# Nanobody variants against Mycobacterium tuberculosis LppE

The target is the probable lipoprotein LppE from Mycobacterium tuberculosis.

Target sequence: CGQAQTVPRKAARLTIDGVTHTTRPATCSQEHSYRTIDIRNHDSTVQAVVLLSGDRVIPQWVKIRNVDGFNGSFWHGGVGNARADRARNTYTVAGSAYGISSKKPNTVVSTDFNILAEC

Starting nanobody, numbered sequentially along the chain: DVQLVESGGGLVQAGGSLRLSCAASGFISNILSDYWGRQAPGKGREWVSDISIQPRSIYYASSVKGRFTISRDNAKNTLYLQMNNLKPEDTALYYCVKLYFRSSSPDAVWGQGTQVTVSS

All structures and binding changes here are computed predictions, not laboratory observations.

## 1. R56L and D107E

Binder Arg56, in CDR2, has no steady partner, and Asp107, in CDR3, only grazes target Val108. With both replaced, the variant scores far below the start. It has no reliable bound pose, so contacts cannot explain the loss or assign it to either edit.

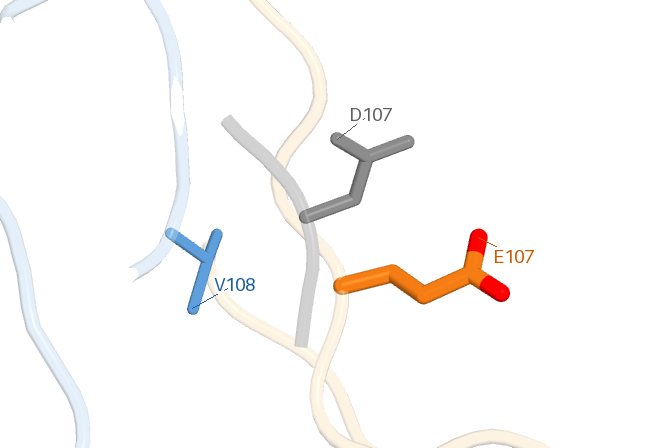
D107E near target Val108, with the old side chain gray, the new one orange and the target's residues blue. Throughout, dashed lines are the polar contacts of just the one model drawn; the description keeps to bonds found in a majority of the models.

## 2. S52D

Ser52, in the binder's CDR2, rests against target Lys63 and hydrogen-bonds to it. Aspartate here is predicted to destabilize the complex greatly, and the start is retained.

Asp52 forms a salt bridge with target Arg65, hydrogen-bonds to Ser73 and touches Trp75. However, binder Trp47 loses its packing and backbone hydrogen bond with target Gly69. Such shifts, or the cost of taking a carboxylate out of water, may outweigh the new contacts in this background.

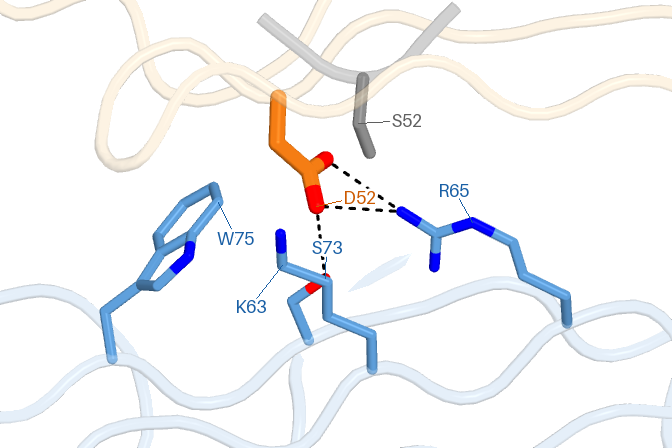
S52D among target Lys63, Arg65, Ser73 and Trp75.

## 3. L32T and Y35F

In the binder's CDR1, Leu32 makes no lasting contact, while Tyr35 lies against target Asn71 and Ile100. The two edits are expected to hurt badly and are dropped. No dependable pose emerges, leaving it unclear whether the missing tyrosine hydroxyl or the small, polar threonine is responsible.

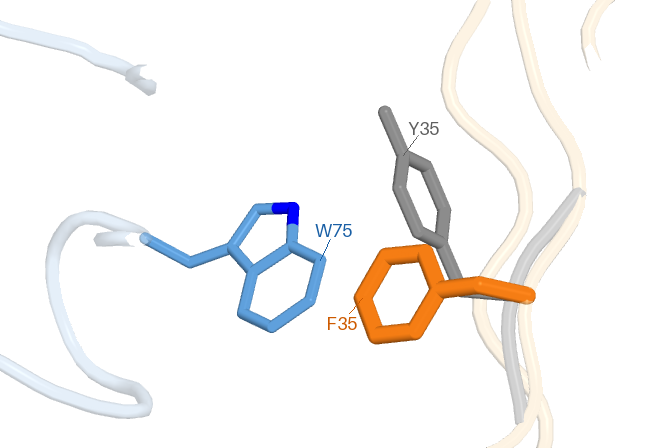
Y35F and target Trp75, with the old binder laid onto the new pose.

## 4. L32W and Q54N

Binder Leu32, without a steady partner, becomes tryptophan, and Gln54, a CDR2 residue brushing target Trp75, is shortened. This variant scores about level with the start, which remains the best design so far.

Trp32 reaches a hydrophobic patch formed by target Trp75, Val79 and Tyr98, and Asn54 also meets Trp75. Binder Trp47 again lets go of target Gly69, so gains and losses may cancel.

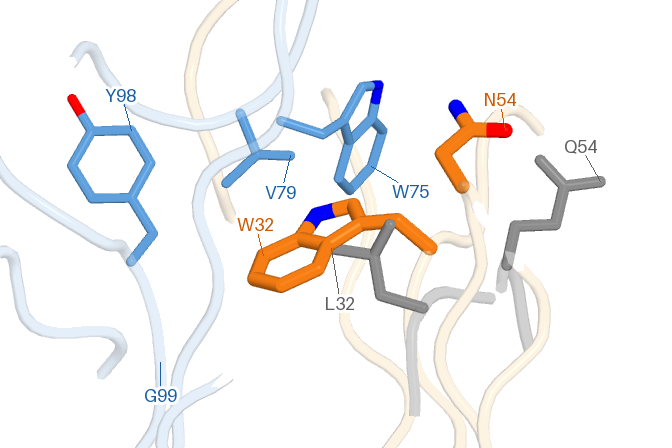
L32W and Q54N with target Trp75, Val79, Tyr98 and Gly99.

## 5. A108S

Ala108, in the binder's CDR3, lightly touches target Ile100 and Val108. The serine variant scores slightly above the start and becomes the best design so far.

Ser108 itself still only skims the surface, but binder Pro106 now packs against target Val108, and binder Trp110 against target Ile100. The small benefit may come from how these neighbors settle.

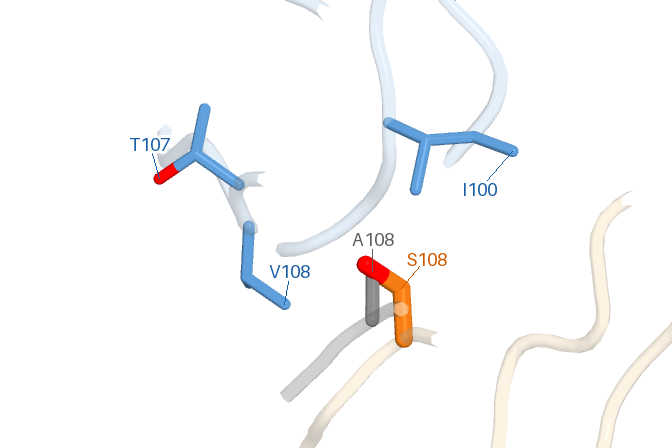
A108S beside target Ile100, Thr107 and Val108.

## 6. I28L, S52D and D107G

Binder Ile28, in CDR1, has no stable contact, Ser52 leans on target Lys63, and Asp107 grazes target Val108. Together the edits score far below the A108S design, and none is kept.

Asp52 forms salt bridges with target Lys63 and Arg65, while Leu28 and Gly107 add no contacts. Binder Trp47 loses target Gly69 and Ile100, suggesting that the charge pairing comes at a price elsewhere.

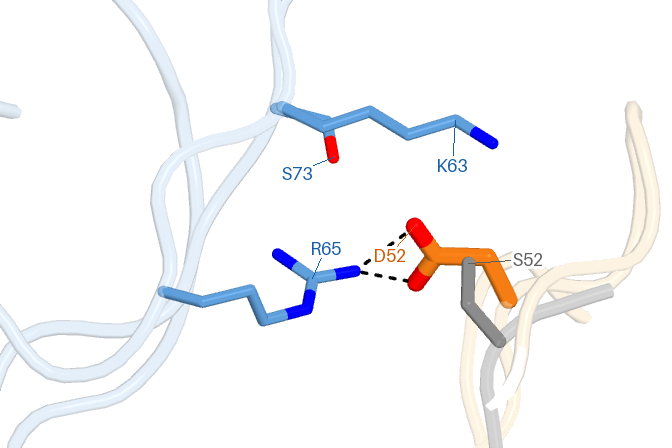
S52D with target Lys63, Arg65 and Ser73.

## 7. S52D with Ser108 in place

Here the only edit is at binder Ser52, which packs against target Lys63. It is expected to hurt, so the A108S design stands.

Asp52 pairs with target Lys63 and Arg65, hydrogen-bonds to Ser73 and touches Trp75. Binder Trp47 moves from target Gly69 and Ile100 to Arg65 and Asn66. Complementary charge alone apparently does not pay for this rearrangement.

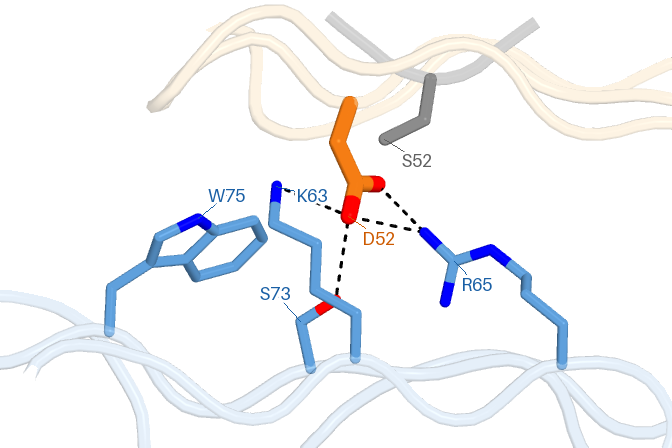
S52D facing target Lys63, Arg65, Ser73 and Trp75.

## 8. L32F, S52D and D107G

Binder Leu32 has no regular partner, Ser52 contacts target Lys63, and Asp107 sits at the edge of target Val108. This combination is predicted to stabilize the complex, and all three edits are carried forward.

Phe32 covers target Trp75, Val79 and Tyr98. Asp52 bridges target Lys63 and Arg65 and hydrogen-bonds to Ser73, while Gly107 stays peripheral. Binder Trp47 now lies against target Arg65, Asn66 and Asn71.

Variant 6 shares S52D and D107G but has I28L in place of L32F, which suggests that the phenyl ring matters. It may anchor a pose in which the salt bridges become worthwhile, although no variant tests L32F alone.

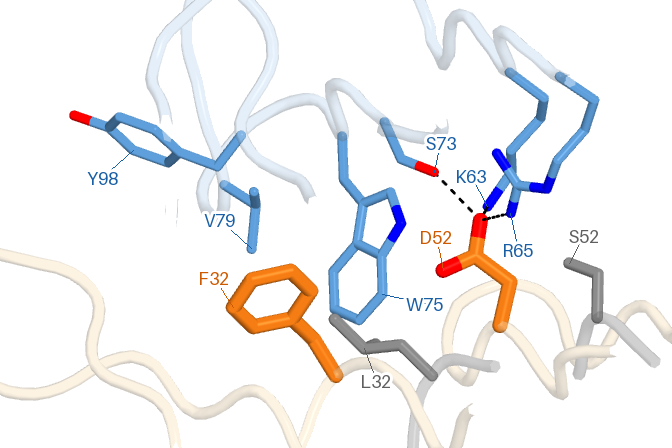
S52D and L32F with target Lys63, Arg65, Ser73, Trp75, Val79 and Tyr98.

## 9. D50W, Q54Y and F101N

In the binder's CDR2, Asp50 forms a salt bridge with target Arg65, and Gln54 touches target Trp75 while its backbone hydrogen-bonds to Lys63 and Trp75. Phe101, in CDR3, rests on target Tyr98. Replacing all three is predicted to destabilize the complex severely, so variant 8 stays.

Trp50 contacts target Arg65 and Asn71 but offers no countercharge. Tyr54 stays on target Trp75, and Asn101 trades aromatic packing for a hydrogen bond to the backbone of target Gly78. The lost salt bridge and lost ring contact are both plausible causes.

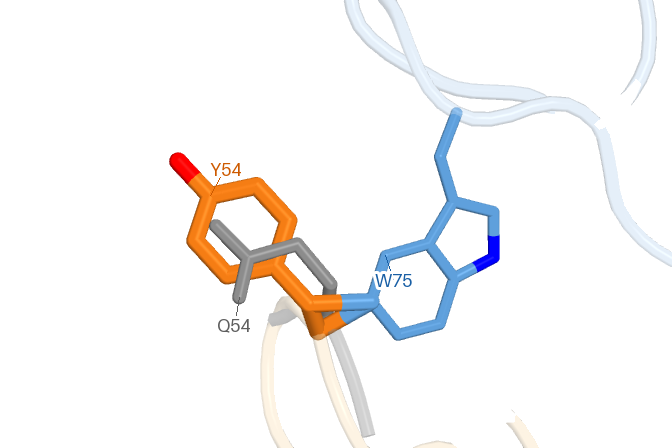
Q54Y next to target Trp75.

## 10. S29P and S103G

Neither binder serine, Ser29 in CDR1 or Ser103 in CDR3, touches the target consistently. The edits are expected to make little difference and are not adopted. The new residues also lack partners. Elsewhere, binder Phe101 gains contact with target Trp75 as Phe32 and Ile53 lose it, perhaps an even exchange.

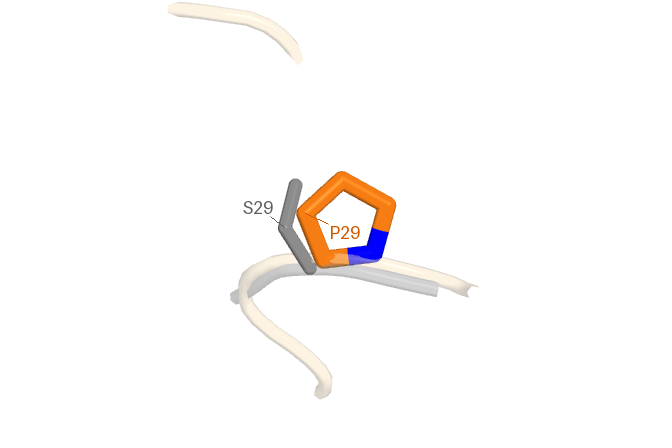
S29P, with no target residue close enough to draw.

## 11. S29P and D34E

Ser29 and Asp34 both lie in the binder's CDR1 without steady target contacts. The variant scores above variant 8 and becomes the best design so far.

Neither Pro29 nor Glu34 engages the target, though binder Tyr35 gains a hydrogen bond to the backbone of target Asn71. The contacts do not really explain the gain, which might reflect loop shape. The previous variant also has Pro29, hinting that Glu34 or the pairing matters.

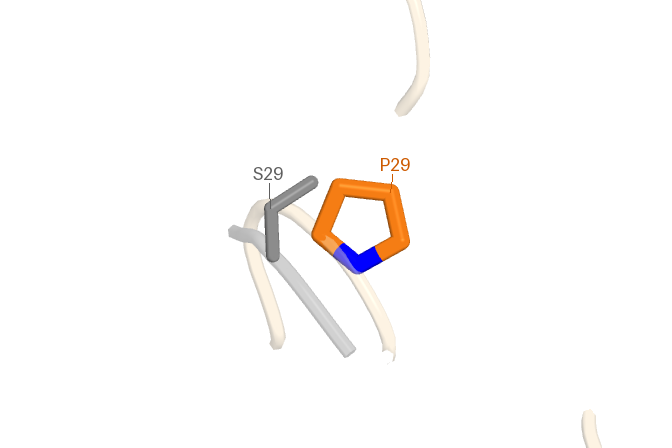
S29P, with no target residue within drawing range.

## 12. D52E, Q54R and P55N

In the binder's CDR2, Asp52 engages target Lys63, Arg65 and Ser73, Gln54 contacts target Lys63 and Trp75, and Pro55 sits on target Trp61. Predicted stability is essentially unchanged by these edits, and variant 11 is kept.

Glu52 preserves the salt bridges and hydrogen bond, suggesting that either acid can serve. Arg54 keeps target Trp75 and bonds to the backbone of His76, possibly offsetting the looser contact of Asn55 with target Trp61.

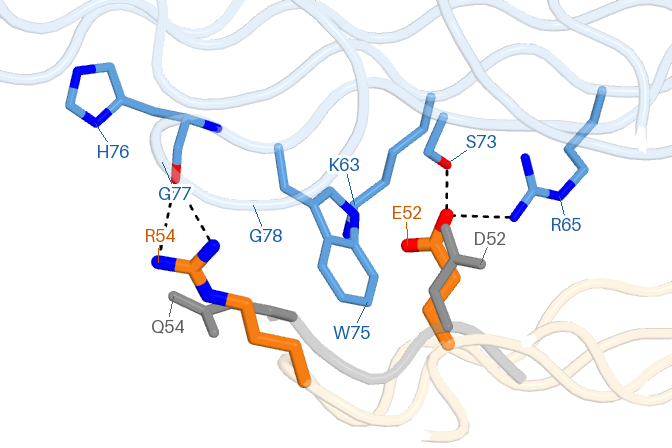
D52E and Q54R with target Lys63, Arg65, Ser73, Trp75 and His76.

## 13. D52Y, P55E and S108R

Binder Asp52 pairs with target Lys63 and Arg65, Pro55 meets target Trp61, and Ser108 skims target Asn106, Thr107 and Val108. This variant scores far below the best design so far and is set aside.

It yields no trustworthy pose. Removing the acid at position 52 and adding bulk at 108 could both be costly, but the edits cannot be separated.

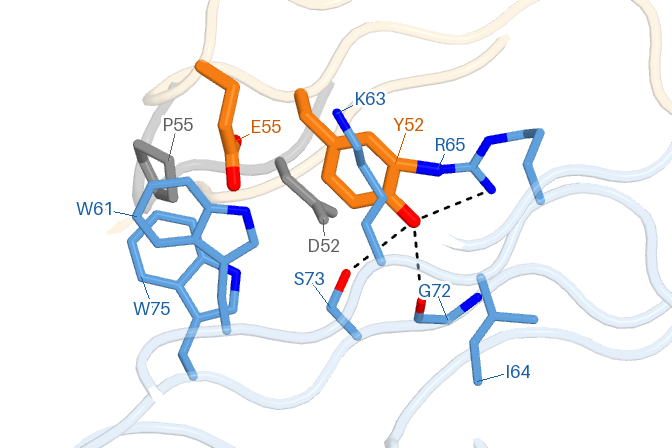
D52Y and P55E with target Trp61, Lys63, Arg65, Ser73 and Trp75.

## 14. F32M, D50Y and G107F

Binder Phe32 spans target Trp75, Val79 and Tyr98, Asp50 pairs with target Arg65, and Gly107 just reaches target Val108. These edits are expected to hurt greatly, leaving variant 11 in place.

Met32 retains only target Val79, Tyr50 replaces the salt bridge with a hydrogen bond, and Phe107 gains no packing. Reduced coverage of the patch and loss of charge are likely contributors. Variant 9 also removes Asp50, likewise alongside other edits.

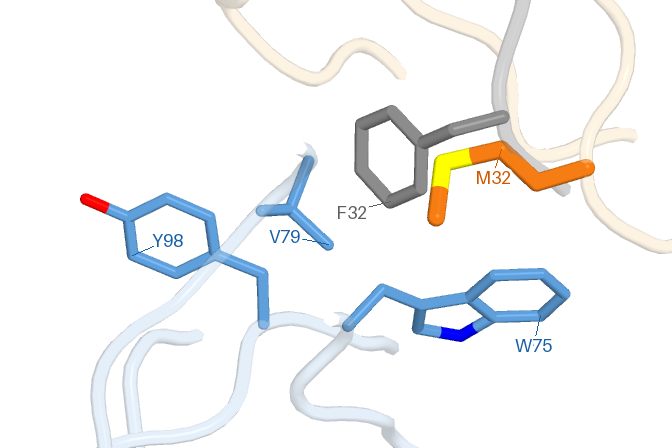
F32M with target Trp75, Val79 and Tyr98.

## 15. F32W, Q54N and G107E

Binder Phe32 occupies the hydrophobic patch, Gln54 contacts target Lys63 and Trp75, and Gly107 brushes target Val108. The variant scores on a par with the best design so far and is not taken forward.

Trp32 holds target Val79 and Tyr98 but not Trp75, Asn54 keeps the glutamine's contacts, and Glu107 remains marginal. A larger aromatic ring at position 32 seems to be tolerated.

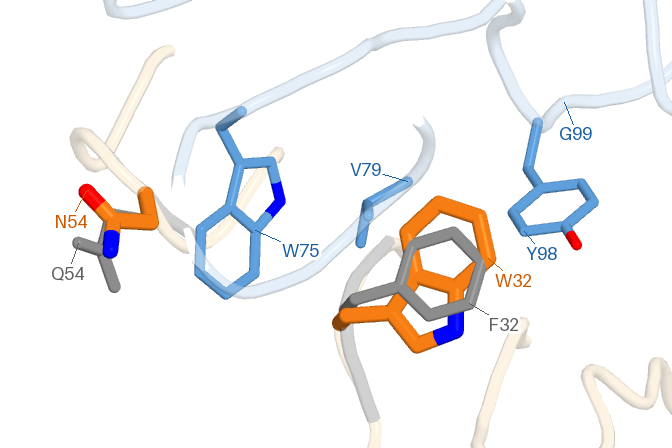
F32W and Q54N with target Trp75, Val79, Tyr98 and Gly99.

## What LppE wants from a binder

The best design overall is variant 11, which carries S29P, L32F, D34E, S52D, D107G and A108S. It scores far above the start, and its interface is predicted with confidence.

Final sequence: DVQLVESGGGLVQAGGSLRLSCAASGFIPNIFSEYWGRQAPGKGREWVSDIDIQPRSIYYASSVKGRFTISRDNAKNTLYLQMNNLKPEDTALYYCVKLYFRSSSPGSVWGQGTQVTVSS

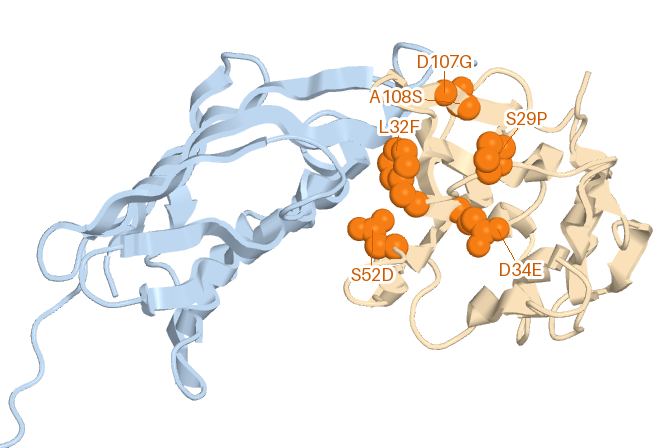
The final complex, with the target pale blue, the binder pale orange and side chains that differ from the start as orange spheres.

The predictions favor acidic side chains at binder positions 50 and 52, facing target Arg65 and Lys63, together with an aromatic ring at position 32 over target Trp75, Val79 and Tyr98. These features appear to work as a set, since Asp52 introduced alone is predicted to hurt. Glu52 and Trp32 look acceptable in the combinations tried.

The favored design surrounds this core with packing. Binder Tyr35 and Trp47 meet target Asn71, and binder Ile53, Gln54 and Pro55 cover target Trp75 and Trp61. The hydrophobic Leu99, Phe101, Pro106 and Trp110 of the binder line the target stretch from Tyr98 to Val108. Serine is slightly preferred to alanine at binder position 108, and Pro29 with Glu34 is favored without direct contact.

The predictions disfavor combinations that replace the acids at positions 50 or 52 with bulky aromatics, or that give up ring contacts at positions 32 or 101. They also caution against judging a new salt bridge without looking at what shifts around it.